An arginine on one of the target's strands, with a glutamate nearby, is the landmark of this site on phosphoribosyl-AMP cyclohydrolase. The binder is a 120-residue nanobody. All structures here are modelled, and every effect on binding comes from a calculation rather than an experiment.

Target sequence: MTHPVITAARFNEAGLIPAIAQQHDTGEVLMMAWMNAESIAESLSTGQVCYFSRSRGKLWRKGESSGHVQRLVEMRLDCDGDTLLLLVEQTGPACHTGAHNCFFRRVTKDGLEEIA

Starting nanobody: EVQLVESGGGLVQAGGSLRLSCAASGFTSDDTIMYWYRQAPGKEREWVAAINTGGTTNYADSVKGRFTISRDNSKNTVYLQMNSLKPEDTAVYYCNVLERRGLRITGDYWGQGTQVTVSS

Predicted complex (target, then binder):
Amino acid sequence: MTHPVITAARFNEAGLIPAIAQQHDTGEVLMMAWMNAESIAESLSTGQVCYFSRSRGKLWRKGESSGHVQRLVEMRLDCDGDTLLLLVEQTGPACHTGAHNCFFRRVTKDGLEEIA
Amino acid sequence: EVQLVESGGGLVQAGGSLRLSCAASGFTSDDTIMYWYRQAPGKEREWVAAINTGGTTNYADSVKGRFTISRDNSKNTVYLQMNSLKPEDTAVYYCNVLERRGLRITGDYWGQGTQVTVSS
Repeated sequence: MTHPVITAARFNEAGLIPAIAQQHDTGEVLMMAWMNAESIAESLSTGQVCYFSRSRGKLWRKGESSGHVQRLVEMRLDCDGDTLLLLVEQTGPACHTGAHNCFFRRVTKDGLEEIA
Repeated sequence: EVQLVESGGGLVQAGGSLRLSCAASGFTSDDTIMYWYRQAPGKEREWVAAINTGGTTNYADSVKGRFTISRDNSKNTVYLQMNSLKPEDTAVYYCNVLERRGLRITGDYWGQGTQVTVSS
């Protein structure tokens, strides 16, 4: 069964929609990645966030390698239908580097500074 | 009212097998996702396997091919068959059940854990 969110979503030419993951209780923005129709359906069915990896051309079940899964609390579609917000419960670090979120490099006047 | 009762842990030699069970009761929704997590001493709790009401399974890479999650919906019980056990599988294993209604989480329940020790 195709969920109405998949019909309402405005996928790009590659069949993808950007998805922002936010920690459900703190509001912390954890990461951004891409989803296709299949990954949306799997995320809703399993309650674990599944992305689409552009570099590998396949589904990416977040936390499959690290054990640091994102449990889907709520999925929201933006007003134009071209972006998803995923409220998640993140187990452990969200970033493959071990950082709590992927936005750990602050832009400064002269470069980039890592947020501790 | 919701109760999770875990069993099946113990001491086993490397290469051996164990079967964990988690009997769950008291849910008000038919939509549940059942998980196994584990936590080794000094480490963060990590996800091991998941199974939804329809029987769709997912596994952490570290256990694929060795562990099998299953559920018996008539008994509200989730199982973890652990084969080819390794010392690095030593951990407290936790049953976790996520209850949903209309895709909203209505309950998130944890068992007390059962110890699995794999000796070399």

Numbering runs sequentially along each chain, not by an antibody scheme. At the start, that arginine, target Arg71, meets binder Tyr35, Asn96 and Asp108. Binder Asn52 and Arg100 hydrogen-bond to the target helix bearing Leu44 and Ser45, while the binder's framework residues Asp61 and Lys64 meet the target loop at Glu64. Each step alters the working design, the best one so far.

Step 1. What does Leu103Thr, in the binder's CDR3, do?

Prediction: It is strongly deleterious and is not kept. Leucine only brushes target His3, Leu44 and Val73, whereas threonine rests against Leu44. These contacts do not explain so large a drop, though the spot may prefer a longer, nonpolar side chain.

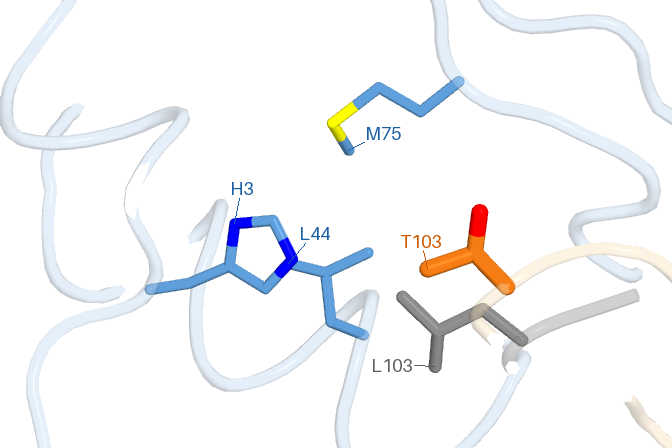
Leu103Thr, with the old side chain in gray, the new one in orange, and target His3, Leu44 and Met75 in blue. These views use one predicted model apiece and draw its polar contacts as dashes; some don't hold up in repeat predictions, and the text doesn't count them.

Step 2. How does Ile105Trp, also in CDR3, fare?

Prediction: It is about neutral, so isoleucine stays. Isoleucine lies against target Val73; tryptophan spreads over Arg71, Leu72, Val73 and Glu89 and hydrogen-bonds to the Leu72 backbone. Binder Leu103 gains packing with target Leu44, but binder Arg100 loses its bond to the target Ser45 backbone. Covering more surface need not improve a design.

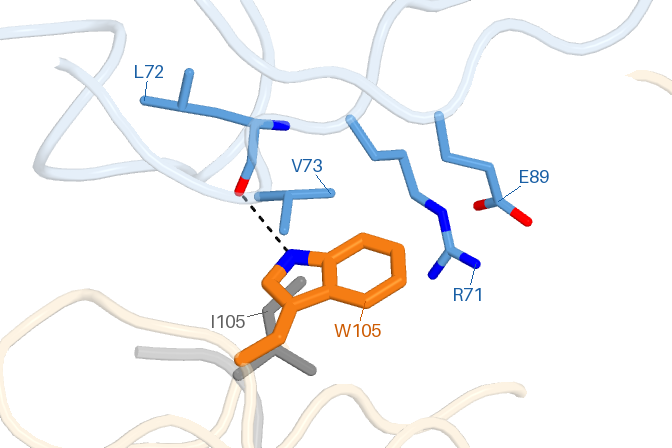
Ile105Trp beside target Arg71, Leu72, Val73 and Glu89.

Step 3. What follows from Leu98Phe in CDR3?

Prediction: The variant is expected to bind better and becomes the working design. Leucine scarcely reaches target Arg71, while phenylalanine packs against it, plausibly because a flat aromatic ring suits arginine's flat, positive end. Binder Tyr37 also gains a hydrogen bond to Arg71, and binder Leu103 settles against target His3 and Leu44, although binder Arg100 releases the target Ser45 backbone.

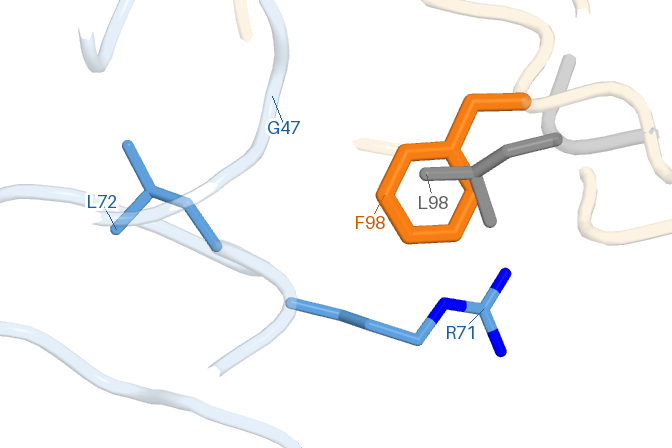
Leu98Phe beside target Gly47, Arg71 and Leu72.

Step 4. What happens with Leu103Tyr and Asp108Tyr together in CDR3?

Prediction: The pair scores far below the working design and is dropped. Leu103 was touching target His3 and Leu44, and Asp108 formed a salt bridge with target Arg71. The variant cannot be placed reliably, so its contacts are unknown. Lost charge or added bulk could be responsible.

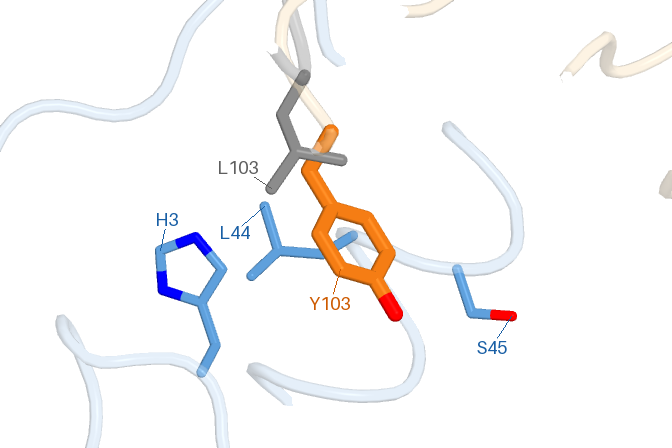
Leu103Tyr with target His3, Leu44 and Ser45.

Step 5. What about Tyr35Arg in CDR1 with Asp108Ser?

Prediction: Modelled binding is much worse, and neither is kept. In the working design, Tyr35 hydrogen-bonds to the target Thr46 backbone and leans on Gln48. No dependable arrangement emerges for the variant. Adding a positive charge near target Arg71 while removing its salt-bridge partner may be unfavorable, but the two effects cannot be separated.

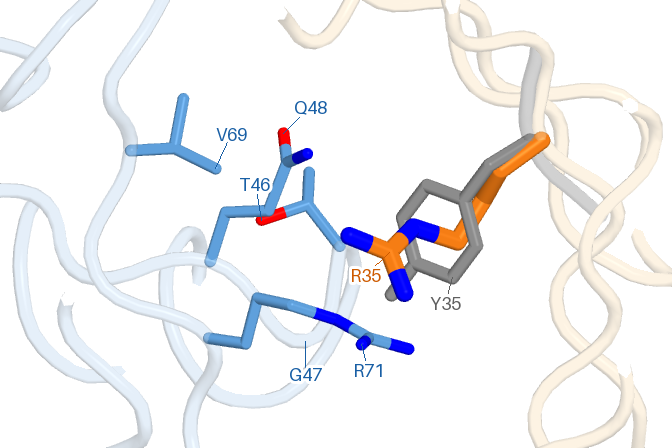
Tyr35Arg, overlaid on the earlier design's pose, with target Thr46, Gly47, Gln48, Val69 and Arg71.

Step 6. How does Thr106Ile in CDR3 compare?

Prediction: It scores below the working design, so threonine stays. Neither side chain has a lasting contact with the target, but binder Leu103 loses its packing against target His3. The cost may be indirect, through the shape of the loop.

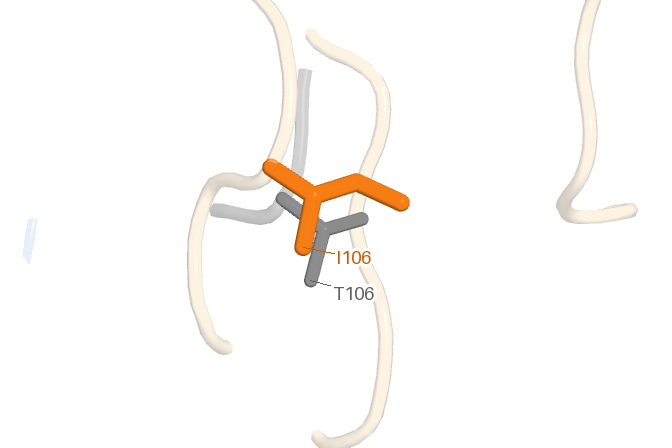
Thr106Ile, with no target residue near enough to be drawn.

Step 7. What do Asn58Asp in CDR2 and Leu103Asn do together?

Prediction: They are strongly deleterious and are discarded. Asn58 was hydrogen-bonded to target Glu42, and Leu103 lay against target His3 and Leu44. The new complex is too uncertain to read. Aspartate might repel Glu42, and polar asparagine might suit Leu44 poorly, but neither is tested alone.

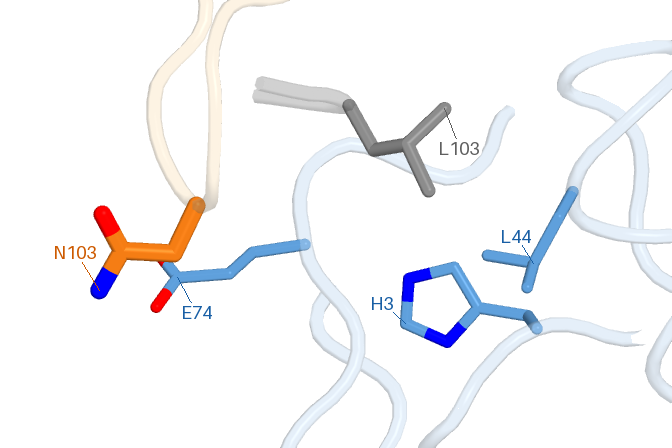
Leu103Asn, overlaid on the earlier design's pose, with target His3, Leu44 and Glu74.

Step 8. What is the effect of Ile105Val?

Prediction: It is beneficial and joins Phe98 in the working design. Valine keeps the packing against target Val73 and adds a hydrogen bond between their backbones. A smaller side chain that favors extended backbone may let CDR3 approach this target strand in a way that isoleucine and tryptophan do not.

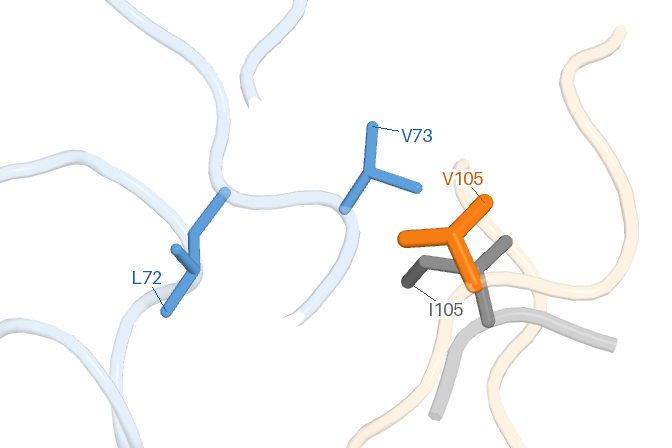
Ile105Val beside target Leu72 and Val73.

Step 9. How does Asn58Gln fare?

Prediction: It scores about level with the working design and is not adopted. Asn58 now only grazes target Glu42, Thr46, Gln48 and Arg61. The longer glutamine packs against Thr46 and Gln48, and both it and binder Trp47 hydrogen-bond to Gln48. Such bonds may gain little because they replace bonds to water.

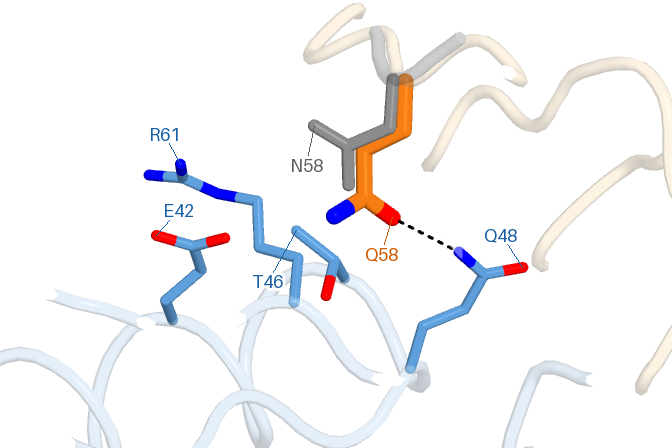
Asn58Gln among target Glu42, Thr46, Gln48 and Arg61.

Step 10. What comes of pairing Tyr35Leu with Arg100Asn in CDR3?

Prediction: The variant is computed to bind much worse and is set aside. Tyr35 was packed against target Gln48 and Arg71, and Arg100 hydrogen-bonded to the target Leu44 backbone. With two substitutions and no trustworthy model of the complex, the loss cannot be assigned to either.

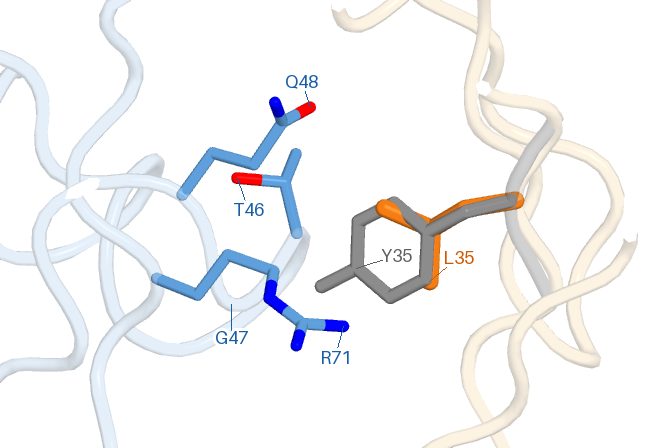
Tyr35Leu, overlaid on the earlier design's pose, with target Thr46, Gly47, Gln48 and Arg71.

Step 11. What does Arg100Ala do alone?

Prediction: It is strongly deleterious, so arginine stays. Alanine's side chain cannot replace the hydrogen bond to the target Leu44 backbone, and the binder's placement becomes uncertain. Arginine's reach and positive charge probably suit the backbone carbonyls exposed near the end of this helix. Its removal could also account for step 10.

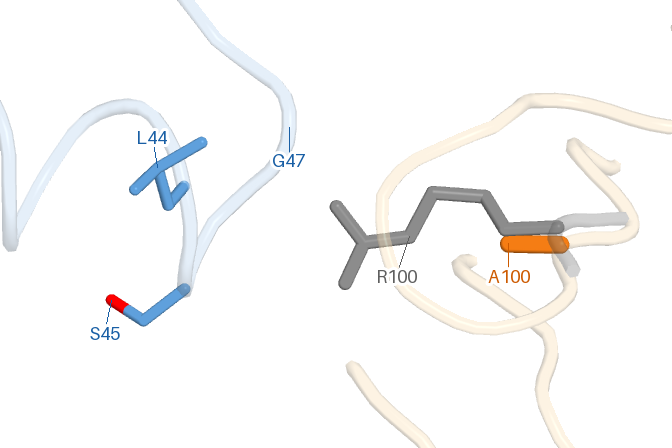
Arg100Ala with target Leu44, Ser45 and Gly47.

Step 12. What does Tyr35Glu do alone?

Prediction: It is roughly neutral, and tyrosine is retained. The ring's packing against target Gln48 and Arg71 gives way to a hydrogen bond with Gln48 and a salt bridge with Arg71. Binder Tyr37 gains contact with target Val69 and Thr91, and binder Trp47 with target Gly67. These gains seem to offset the missing ring.

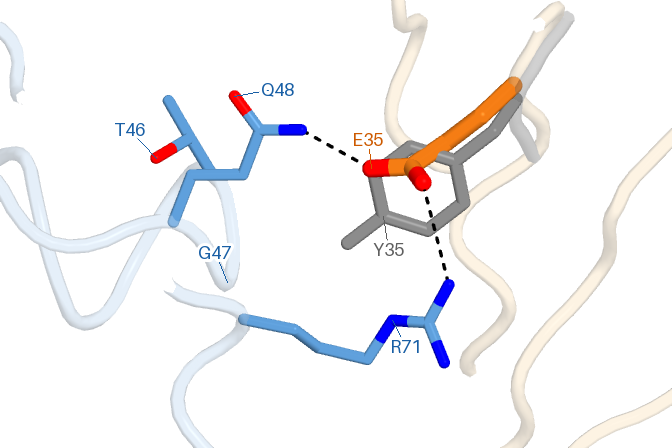
Tyr35Glu beside target Thr46, Gly47, Gln48 and Arg71.

Step 13. How does Phe98Gly compare?

Prediction: It is deleterious and is not carried forward. Glycine gives up the packing against target Arg71 and makes no stable contact of its own. Binder Asp108 no longer sits close to the like-charged target Glu89, but any relief appears insufficient. Both leucine and glycine trail phenylalanine here, suggesting that the ring matters.

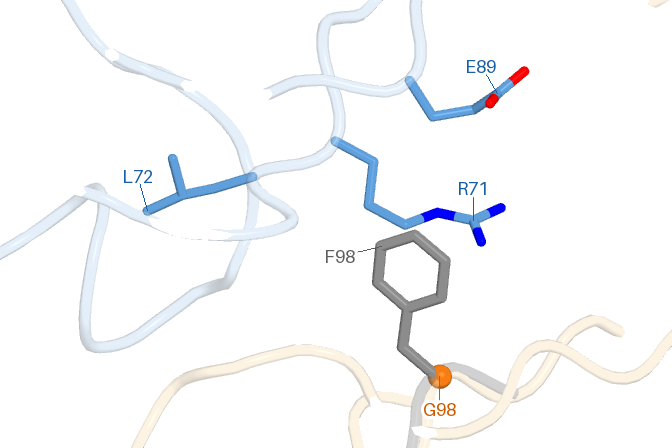
Phe98Gly with target Arg71, Leu72 and Glu89.

Step 14. What happens with Asn58Leu and Tyr59Met together in CDR2?

Prediction: The pair scores above the working design, and both are kept. Leucine turns asparagine's glancing contacts into packing against target Thr46 and Gln48, while binder Tyr35 loses its packing with Gln48. Position 59 only skims target Glu64, before and after. Nonpolar packing at 58 is a possible reason, since polar glutamine reaches the same residues without benefit, but neither substitution is isolated.

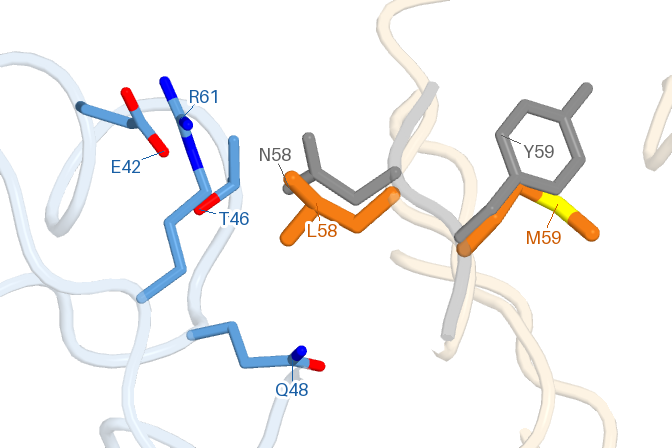
Asn58Leu and Tyr59Met with target Glu42, Thr46, Gln48 and Arg61.

Step 15. What follows from Asn96Gln and Asp108Asn in CDR3?

Prediction: They score far below the working design and are rejected. Gln96 preserves the hydrogen bond to target Arg71 and adds packing. Asn108 trades a like-charge encounter with target Glu89 for a hydrogen bond, but loses the Arg71 salt bridge. New hydrogen bonds also link binder Tyr35 to the target Gly47 backbone and binder Glu44 to target His68. The lost salt bridge may outweigh all this, though Gln96 could share the blame.

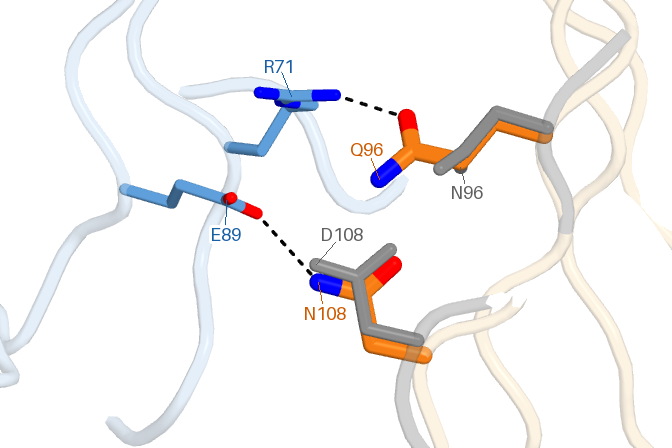
Asn96Gln and Asp108Asn beside target Arg71 and Glu89.

Step 16. What is the effect of Arg100Pro?

Prediction: Much worse binding is expected, and arginine remains. The bond to the target Leu44 backbone disappears, and proline lies against Leu72 and Val73 instead. Binder Tyr35 and Phe98 gain packing with target Gln48 and Val73, respectively. However, binder Lys64 and Arg104 lose packing with target Glu64 and Glu74, and binder Val105 loses its backbone bond to Val73. Proline's rigid ring probably reshapes CDR3.

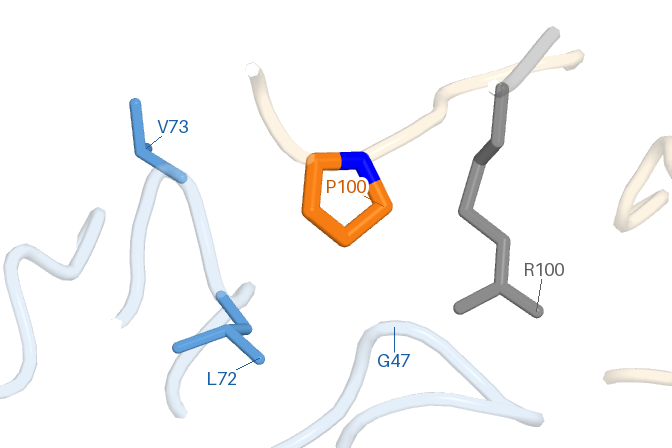
Arg100Pro, with the old binder overlaid on the new pose, beside target Gly47, Leu72 and Val73.

The best design overall comes from step 14 and carries Asn58Leu, Tyr59Met, Leu98Phe and Ile105Val. It is predicted to bind far better than the start, and its interface is modelled with confidence.

Final nanobody: EVQLVESGGGLVQAGGSLRLSCAASGFTSDDTIMYWYRQAPGKEREWVAAINTGGTTLMADSVKGRFTISRDNSKNTVYLQMNSLKPEDTAVYYCNVFERRGLRVTGDYWGQGTQVTVSS

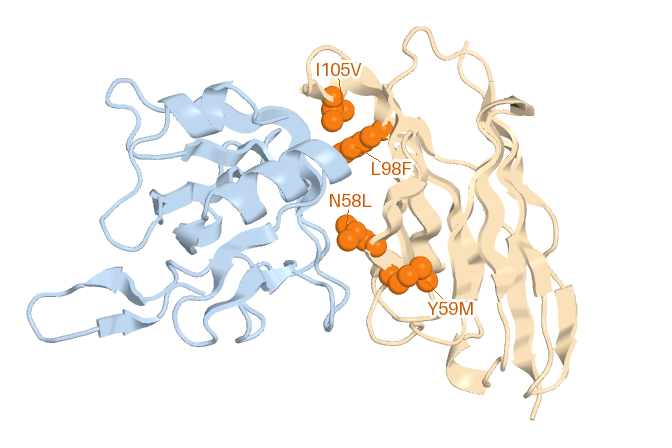
The final complex, with the target in pale blue, the binder in pale orange and the side chains that differ from the start as orange spheres.

The predictions favor a binder that surrounds target Arg71 with aromatic rings at 37 and 98, a hydrogen-bonding asparagine at 96 and a negative charge at 108. Every variant lacking Asp108 fares badly, although each carries a second substitution. Binder position 35 accepts tyrosine or glutamate.

Elsewhere they favor binder Arg100 reaching the target Leu44 backbone, leucine at 103 against that same residue, and a compact valine at 105 pairing with target Val73. Binder Leu58, tested only alongside Met59, covers target Thr46 and Gln48. Binder Ile33, Trp47, Asn52, Asp61, Lys64 and Arg104 complete the interface but, like Tyr37, are never varied.

The predictions argue against replacing Arg100, putting polar residues at 103, stripping the ring from 98 or placing isoleucine at 106. They also suggest caution about removing the negative charge beside target Arg71, even when new contacts appear in exchange.